The starting design was a 121-residue nanobody that laid all three CDR loops against a mostly helical face of a Campylobacter RelE/StbE family addiction module toxin.

Target sequence: MVAKMYEIIIPNKVDKMIKSIQKGDRQNAIRILFAIENLRNSNDPFSLKNCKKLENFENIYRWKVGQDYRIIGKKIKEALVLELIKVSKRKDSIKNKCYDLNQ

Starting nanobody: QVQLQESGGGLVQPGGSLRLSCAASGFTIKYLFMYWVRQAPEKGLEWVSTIIVLLDIKYYADSVKGRFTVSRDNAKNTLYLQMNSLKPEDAAQYYCAKFIPIGPPMADDYRGQGTQVTVSS

Folding the sequences together gives this model.
């Protein structure tokens, strides 16, 4: 049985953020793009080792990218709508983005 | 249907120039890692160049650095390879390819038929 691939939706704000990250952190900009392509080509992106379903949020998943970045994806039917977060060690920025996605 | 179609090859004298094109259809190259490889007779595939399309970040094999330039036109969904100062050792079938991080590298799935570059005096 052929596993289904998800349509990856990259909002303009994520596109711009990746370009901005390149200016000061080229390696992580590359890792983010690699991770997005990995999601696009994965038969089951939710079973990837760097994936975690976020508790208390409906259909929201997180993929780690290096130490400092997280891809957040809201599953809507056969698509993943992405957000990108730079994680602060002293702040809970992931929860804030998840609340925004559930709106 | 997903396709890559290379063109622009031909016969050129040493020191000459060629511009290869790689037209993509059925998918968008903007967010992808795209690359050029080449294969000479009785040799394996040789990596030539990679472009991280969104960021316009370019990498080259040492053998072509300074002579080859990869570029793209996102509006035309097309990748280019400008080849200058061509040498006999550059003669090969040239392929563009879509990088697939999960599957086997250089699988036949996402490259075109190639375009032949011949360098002779």
């Amino acid at each position: 049985m052929v596993a289904k691939m998800y349509e990856i939706i990259i909002p303009n704000k994520v596109d711009k953020m990746i370009k901005s990250i390149q200016k000061g952190d080229r390696q992580n900009a590359i890792r983010i793009l690699f991770a997005i392509e990995n999601l696009r080509n994965s038969n089951d992106p939710f079973s990837l080792k760097n994936c975690k379903k976020l508790e208390n949020f409906e259909n929201i998943y997180r993929w780690k990218v290096g130490q400092d970045y997280r891809i957040i994806g809201k599953k809507i039917k056969e698509a993943l709508v992405l957000e990108l977060i730079k994680v602060s060690k002293r702040k809970d920025s992931i929860k804030n983005k998840c609340y925004d996605l559930n709106q | 249907q997903v396709q890559l179609q290379e063109s622009g090859g031909g016969l050129v004298q040493p020191g000459g120039s060629l511009r290869l094109s790689c037209a993509a259809s059925g998918f968008t190259i903007k967010y992808l890692f795209m690359y050029w490889v080449r294969q000479a007779p009785e040799k394996g595939l040789e990596w030539v160049s990679t472009i991280i399309v969104l960021l316009d970040i370019k990498y080259y094999a040492d053998s072509v650095k300074g002579r080859f330039t990869v570029s793209r036109d996102n509006a035309k969904n097309t990748l280019y390879l400008q080849m200058n100062s061509l040498k006999p050792e550059d003669a090969a079938q040239y392929y563009c390819a879509k990088f697939i991080p999960i599957g086997p590298p250089m699988a036949d799935d996402y490259r075109g038929q190639g375009t032949q570059v011949t360098v002779s005096s």

All structures and binding outcomes here were computed, and none was measured. Numbering runs sequentially along each chain, without an antibody scheme, and residues are the nanobody's unless marked as the target's.

In CDR1, K30 formed a salt bridge and Y31 a hydrogen bond with target D15, while F33 covered a hydrophobic patch of target I30, L33 and F34. In CDR2, I52, L54, L55 and I57 lay along the stretch from target I18 to L33. CDR3 residues 99 to 102 reached target F34, E37, N38, N41 and S42. Each candidate was built from, and compared with, the best design so far, called the incumbent.

## Candidate 1: F99R

Predicted affinity after F99R stood level with that of the starting design, which remained the incumbent. F99 had rested against target F34, whereas arginine met target M5 in a shifted pose. F33 and Y35 gained contacts with target E37, but the K30 salt bridge and some CDR1 packing disappeared, so gains and losses may have cancelled.

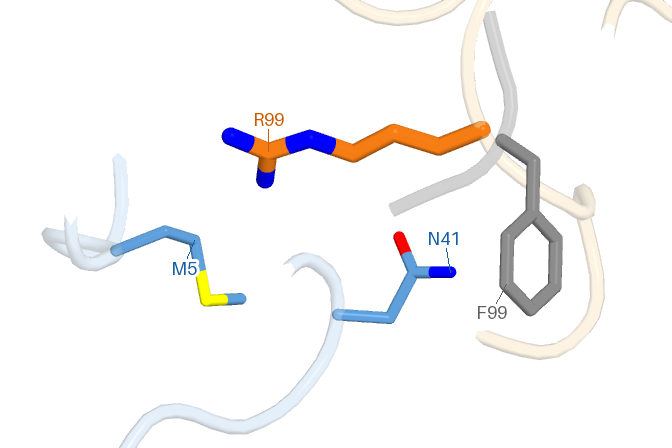
F99R near target M5 and N41, with the old binder laid onto the new pose (old side chain gray, new orange, target residues blue). In every panel, a dashed line is a polar contact in that particular model; the text goes by what most predictions agree on, which may be fewer bonds.

## Candidate 2: P101G

P101G was expected to leave binding as it was, and was not kept. Proline had packed against target F34, E37 and N38, while glycine only grazed target F34 and N38. That packing was apparently worth little, or added flexibility made up for it.

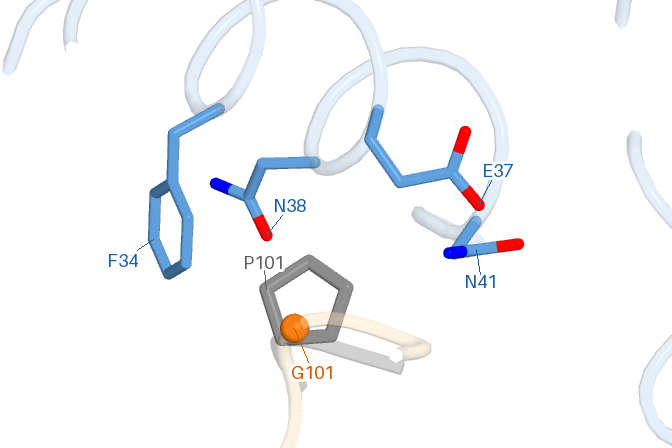
P101G beside target F34, E37, N38 and N41.

## Candidate 3: F33V and F99L

Together, F33V and F99L were modelled as neutral for binding, and the incumbent stayed. Both smaller side chains still reached target F34, although position 33 lost target I30 and L33, and L55 lost target A29. The patch seemed to accept aliphatic groups in place of rings.

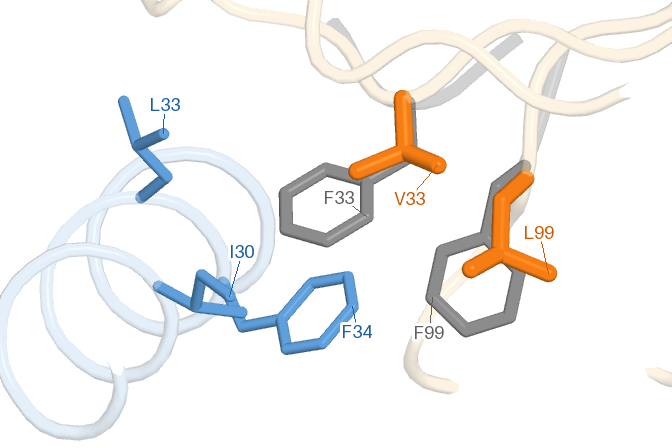
F33V and F99L with target I30, L33 and F34.

## Candidate 4: F33W and P101Y

The variant with F33W and P101Y was predicted to be a far weaker binder than the incumbent. No reliable pose emerged, so contacts could not explain the drop. Two larger side chains near target F34 may have crowded the interface.

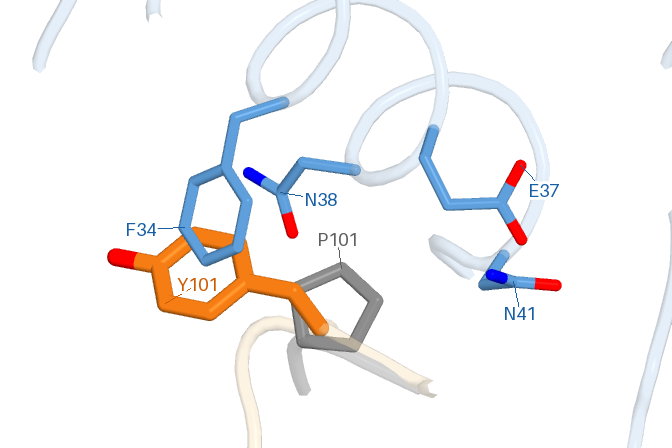
P101Y, one of the pair, with target F34, E37, N38 and N41.

## Candidate 5: I52V

I52V tightened predicted binding, and this variant became the incumbent. Isoleucine in CDR2 had leaned on target I30, while valine, one carbon smaller, merely brushed target L33. The contacts did not account for the gain.

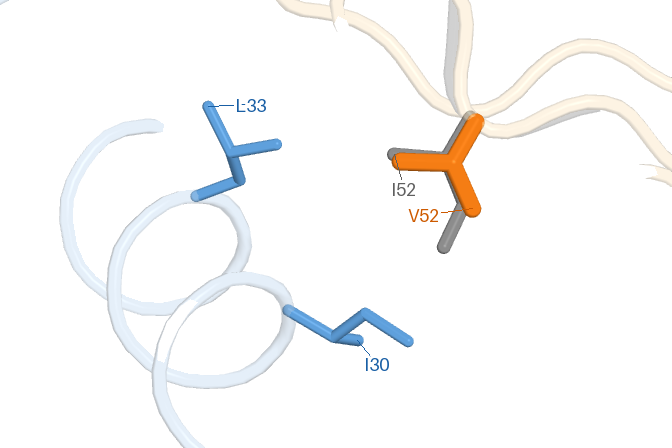
I52V near target I30 and L33.

## Candidate 6: L54H and F99V

What L54H and F99V did to computed binding was weaken it greatly, leaving no trustworthy pose. L54 had nestled among target I18, K19 and L33, a largely nonpolar setting that may suit histidine poorly. Valine also offered less reach toward target F34, so neither mutation could be blamed alone.

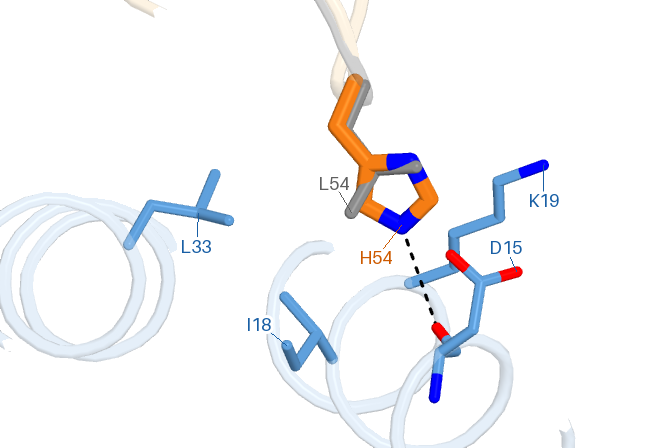
L54H among target D15, I18, K19 and L33.

## Candidate 7: F99R

With V52 now present, predicted affinity after F99R stood below that of the incumbent. The ring that had met target F34 was gone, and the pose was too uncertain to show whether arginine found another partner.

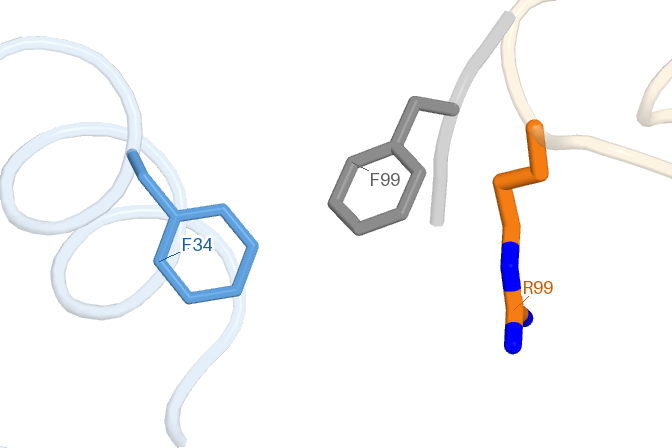
F99R near target F34, with the variant laid onto the earlier design's pose.

## Candidate 8: I57H

I57H was expected to weaken binding sharply. Isoleucine had lain against target Q22, R26 and I30, and the variant could not be placed with confidence. A rigid, polar ring may have fitted that surface badly.

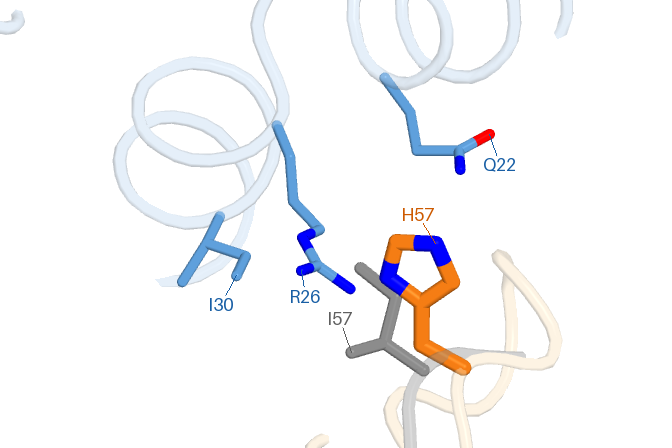
I57H with target Q22, R26 and I30.

## Candidate 9: P101Y

P101Y alone was a predicted downgrade to binding. Tyrosine kept proline's contact with target N38 but gave up target F34 and E37. Since glycine had shed packing here without penalty, bulk seemed the likelier problem.

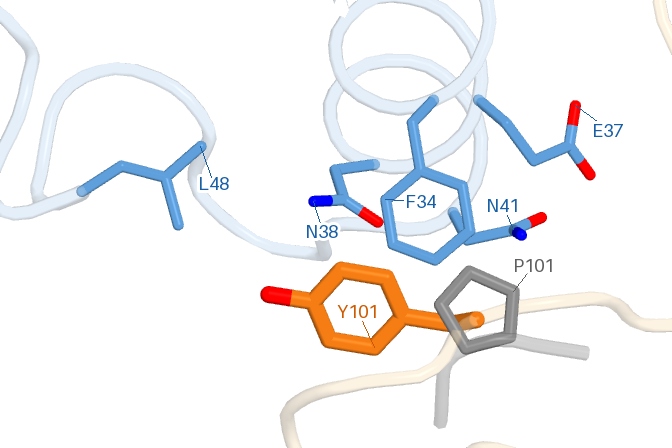
P101Y with target F34, E37, N38, N41 and L48.

## Candidate 10: K30R and I57Q

Set against the incumbent, the variant with K30R and I57Q was modelled as a much weaker binder, with no dependable pose. Arginine kept the charge that had paired with target D15 but changed its geometry, while glutamine put a polar group where isoleucine had met target I30. Their effects could not be separated.

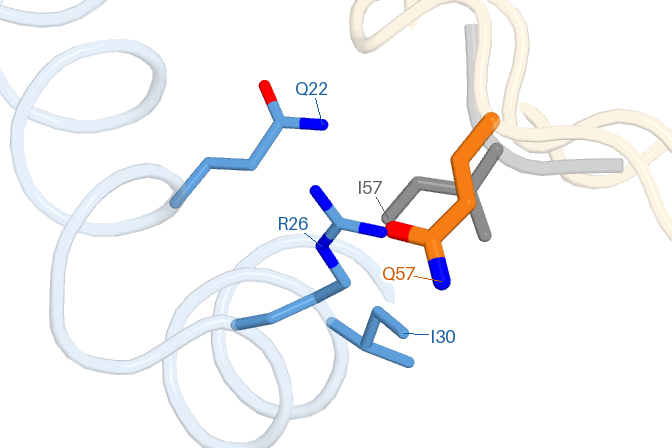
I57Q, one of the pair, with target Q22, R26 and I30.

## Candidate 11: F99R and I100G

Introduced together, F99R and I100G greatly tightened predicted binding, and both joined V52 in the new incumbent. R99 preserved the packing against target F34 and added a salt bridge to target E37 and a hydrogen bond to target N38. Arginine suits such a boundary, with a hydrocarbon stem for the ring and a charged tip for the acid. F33 also gained target E37 and I102 gained target N38, while L55, I57 and P101 lost some packing.

I100 had made no steady contact, and G100 only skimmed target N41. Because F99R alone had hurt this same incumbent, glycine probably gave the loop the room or flexibility to position the arginine.

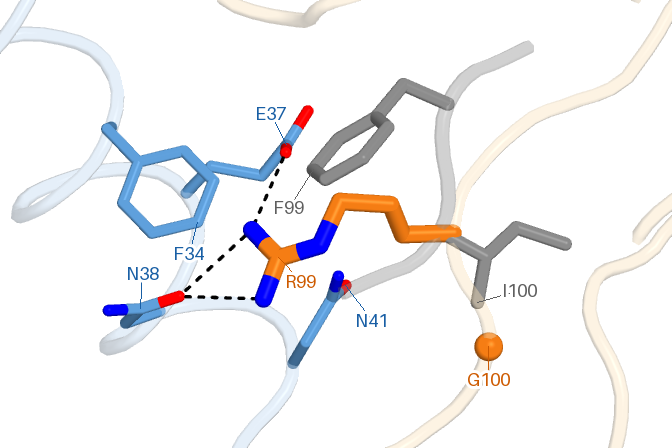
F99R and I100G with target F34, E37, N38 and N41.

## Candidate 12: P101G

What P101G did to predicted binding this time was strengthen it, and it was carried forward. In the altered loop, proline hardly reached target N41, whereas glycine made a backbone hydrogen bond to it. I102 gained packing against target S42, although backbone hydrogen bonds from I102 to target N41 and from P104 to target N43 were lost. A previously neutral mutation thus helped once its neighbours had changed.

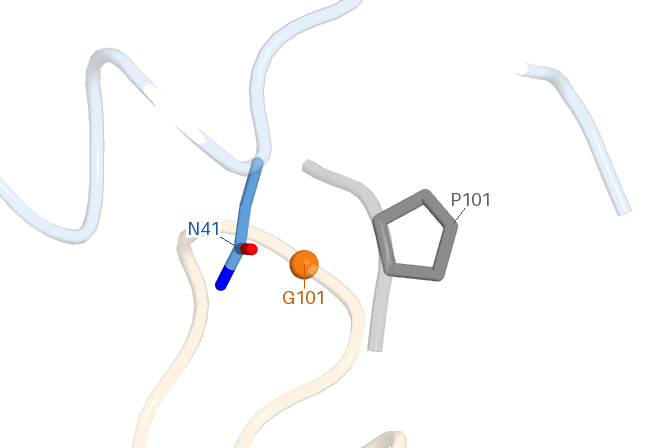
P101G beside target N41.

## Candidate 13: I57Q

Computed affinity after I57Q stood level with that of the incumbent, so I57 stayed. Glutamine held on to target R26 but not target I30, and L55 slipped off target K19. Polarity was therefore tolerable here, though the changed CDR3 meant that K30R could not be convicted of the drop in candidate 10.

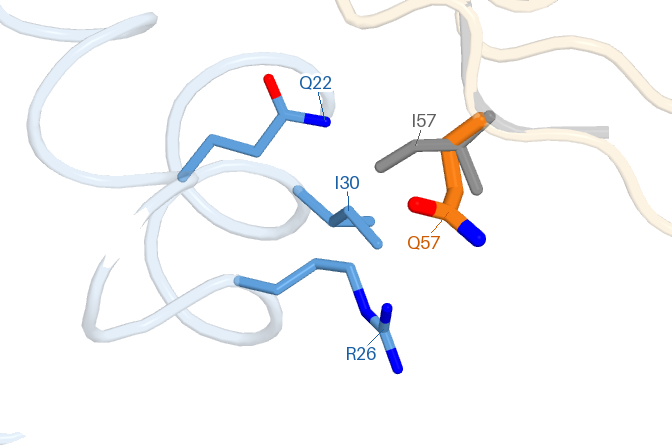
I57Q near target Q22, R26 and I30.

## Candidate 14: R99K and I102G

R99K with I102G was expected to weaken binding. Lysine kept the charge but made only glancing contact with target E37 and N41, losing the salt bridge. G102 traded packing against target N38 and S42 for a backbone hydrogen bond with target N41, while G101 lost its own. Either mutation could have contributed.

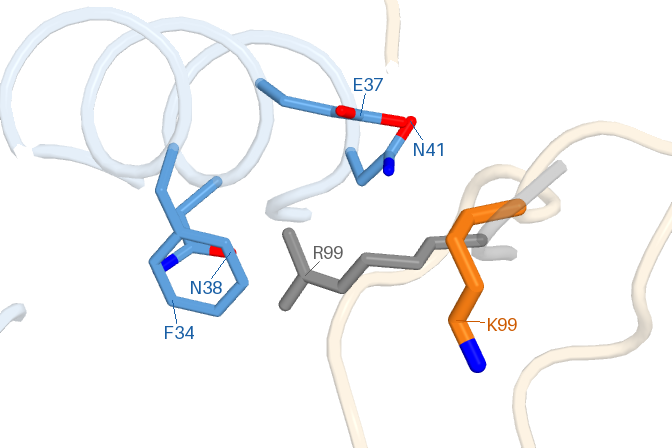
R99K with target F34, E37, N38 and N41.

## Candidate 15: L55Y

L55Y was a large predicted downgrade. Tyrosine retained leucine's packing against target K19, Q22, A29 and L33, but hydrogen-bonded to the backbone of target I18, and the bond to target Q22 vanished. L54 lost target I18, and CDR3 lost contacts with target N41 and S42, suggesting that the larger ring disturbed how the whole nanobody sat.

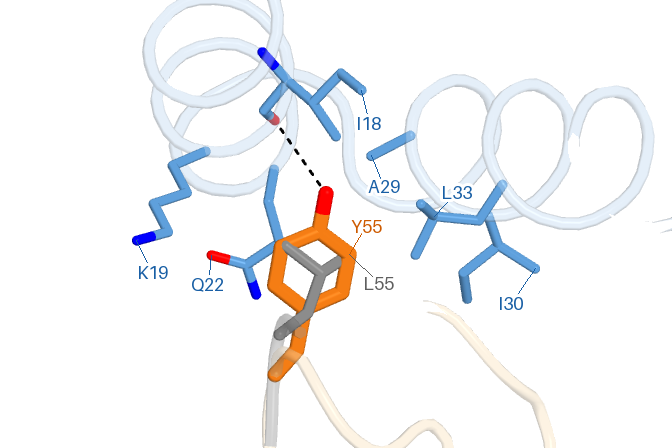
L55Y among target I18, K19, Q22, A29, I30 and L33.

## Candidate 16: R99L

The R99L variant was computed to be a far weaker binder than the incumbent. Leucine scarcely met target E37 and N41 and could supply neither arginine's salt bridge nor its side-chain hydrogen bond. L32 and F33 also lost target E37, which suggested that R99 had helped seat CDR1.

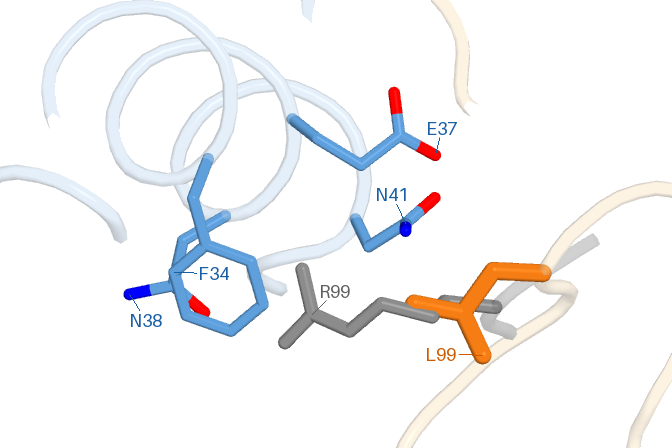
R99L with target F34, E37, N38 and N41.

## Candidate 17: I102L

Built into the incumbent, I102L preserved predicted binding and was not adopted. Leucine covered target N38 and S42 as isoleucine had, and added target N41. The branching of this side chain seemed to matter little.

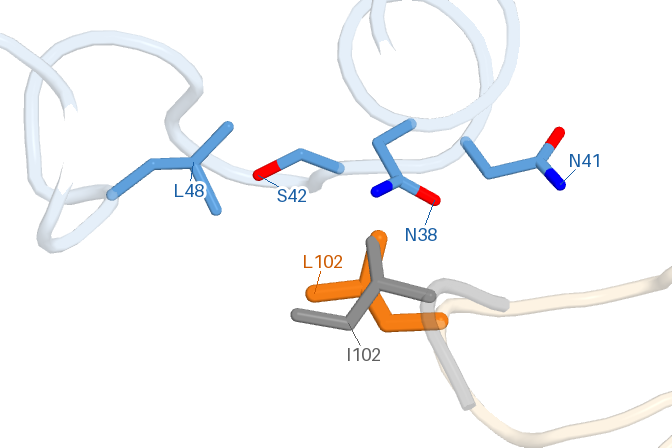
I102L with target N38, N41, S42 and L48.

## The resulting design

The best design overall was candidate 12, which carried I52V, F99R, I100G and P101G. It had a confidently modelled interface and was predicted to bind far better than the start.

Final nanobody: QVQLQESGGGLVQPGGSLRLSCAASGFTIKYLFMYWVRQAPEKGLEWVSTIVVLLDIKYYADSVKGRFTVSRDNAKNTLYLQMNSLKPEDAAQYYCAKRGGIGPPMADDYRGQGTQVTVSS

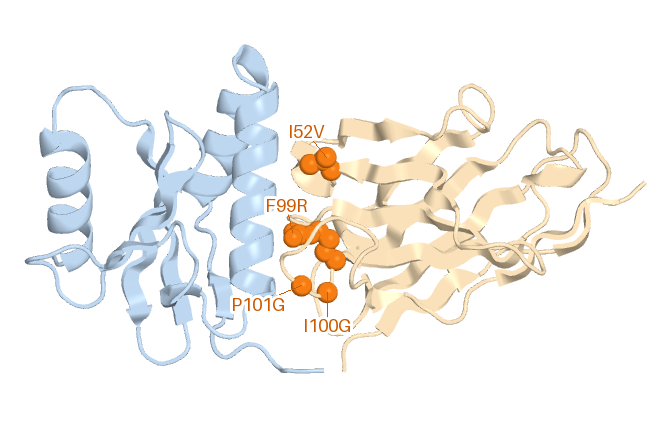
The final complex, with the target pale blue, the binder pale orange and side chains that differ from the start as orange spheres.

The predictions favored a nonpolar centre with polar anchors on either side. K30 and Y31 held target D15, although neither was varied alone. F33, L54, L55 and I57 covered the central helical surface, with valine preferred to isoleucine at 52. In CDR3, the favored arrangement was arginine at 99 spanning target F34, E37 and N38, followed by glycines at 100 and 101 and isoleucine or leucine at 102.

They disfavored tyrosine at 55 or 101, histidine at 57, and leucine in place of the established R99. That arginine helped only with glycine beside it, so the predictions favored choosing a contact residue together with the loop that presents it.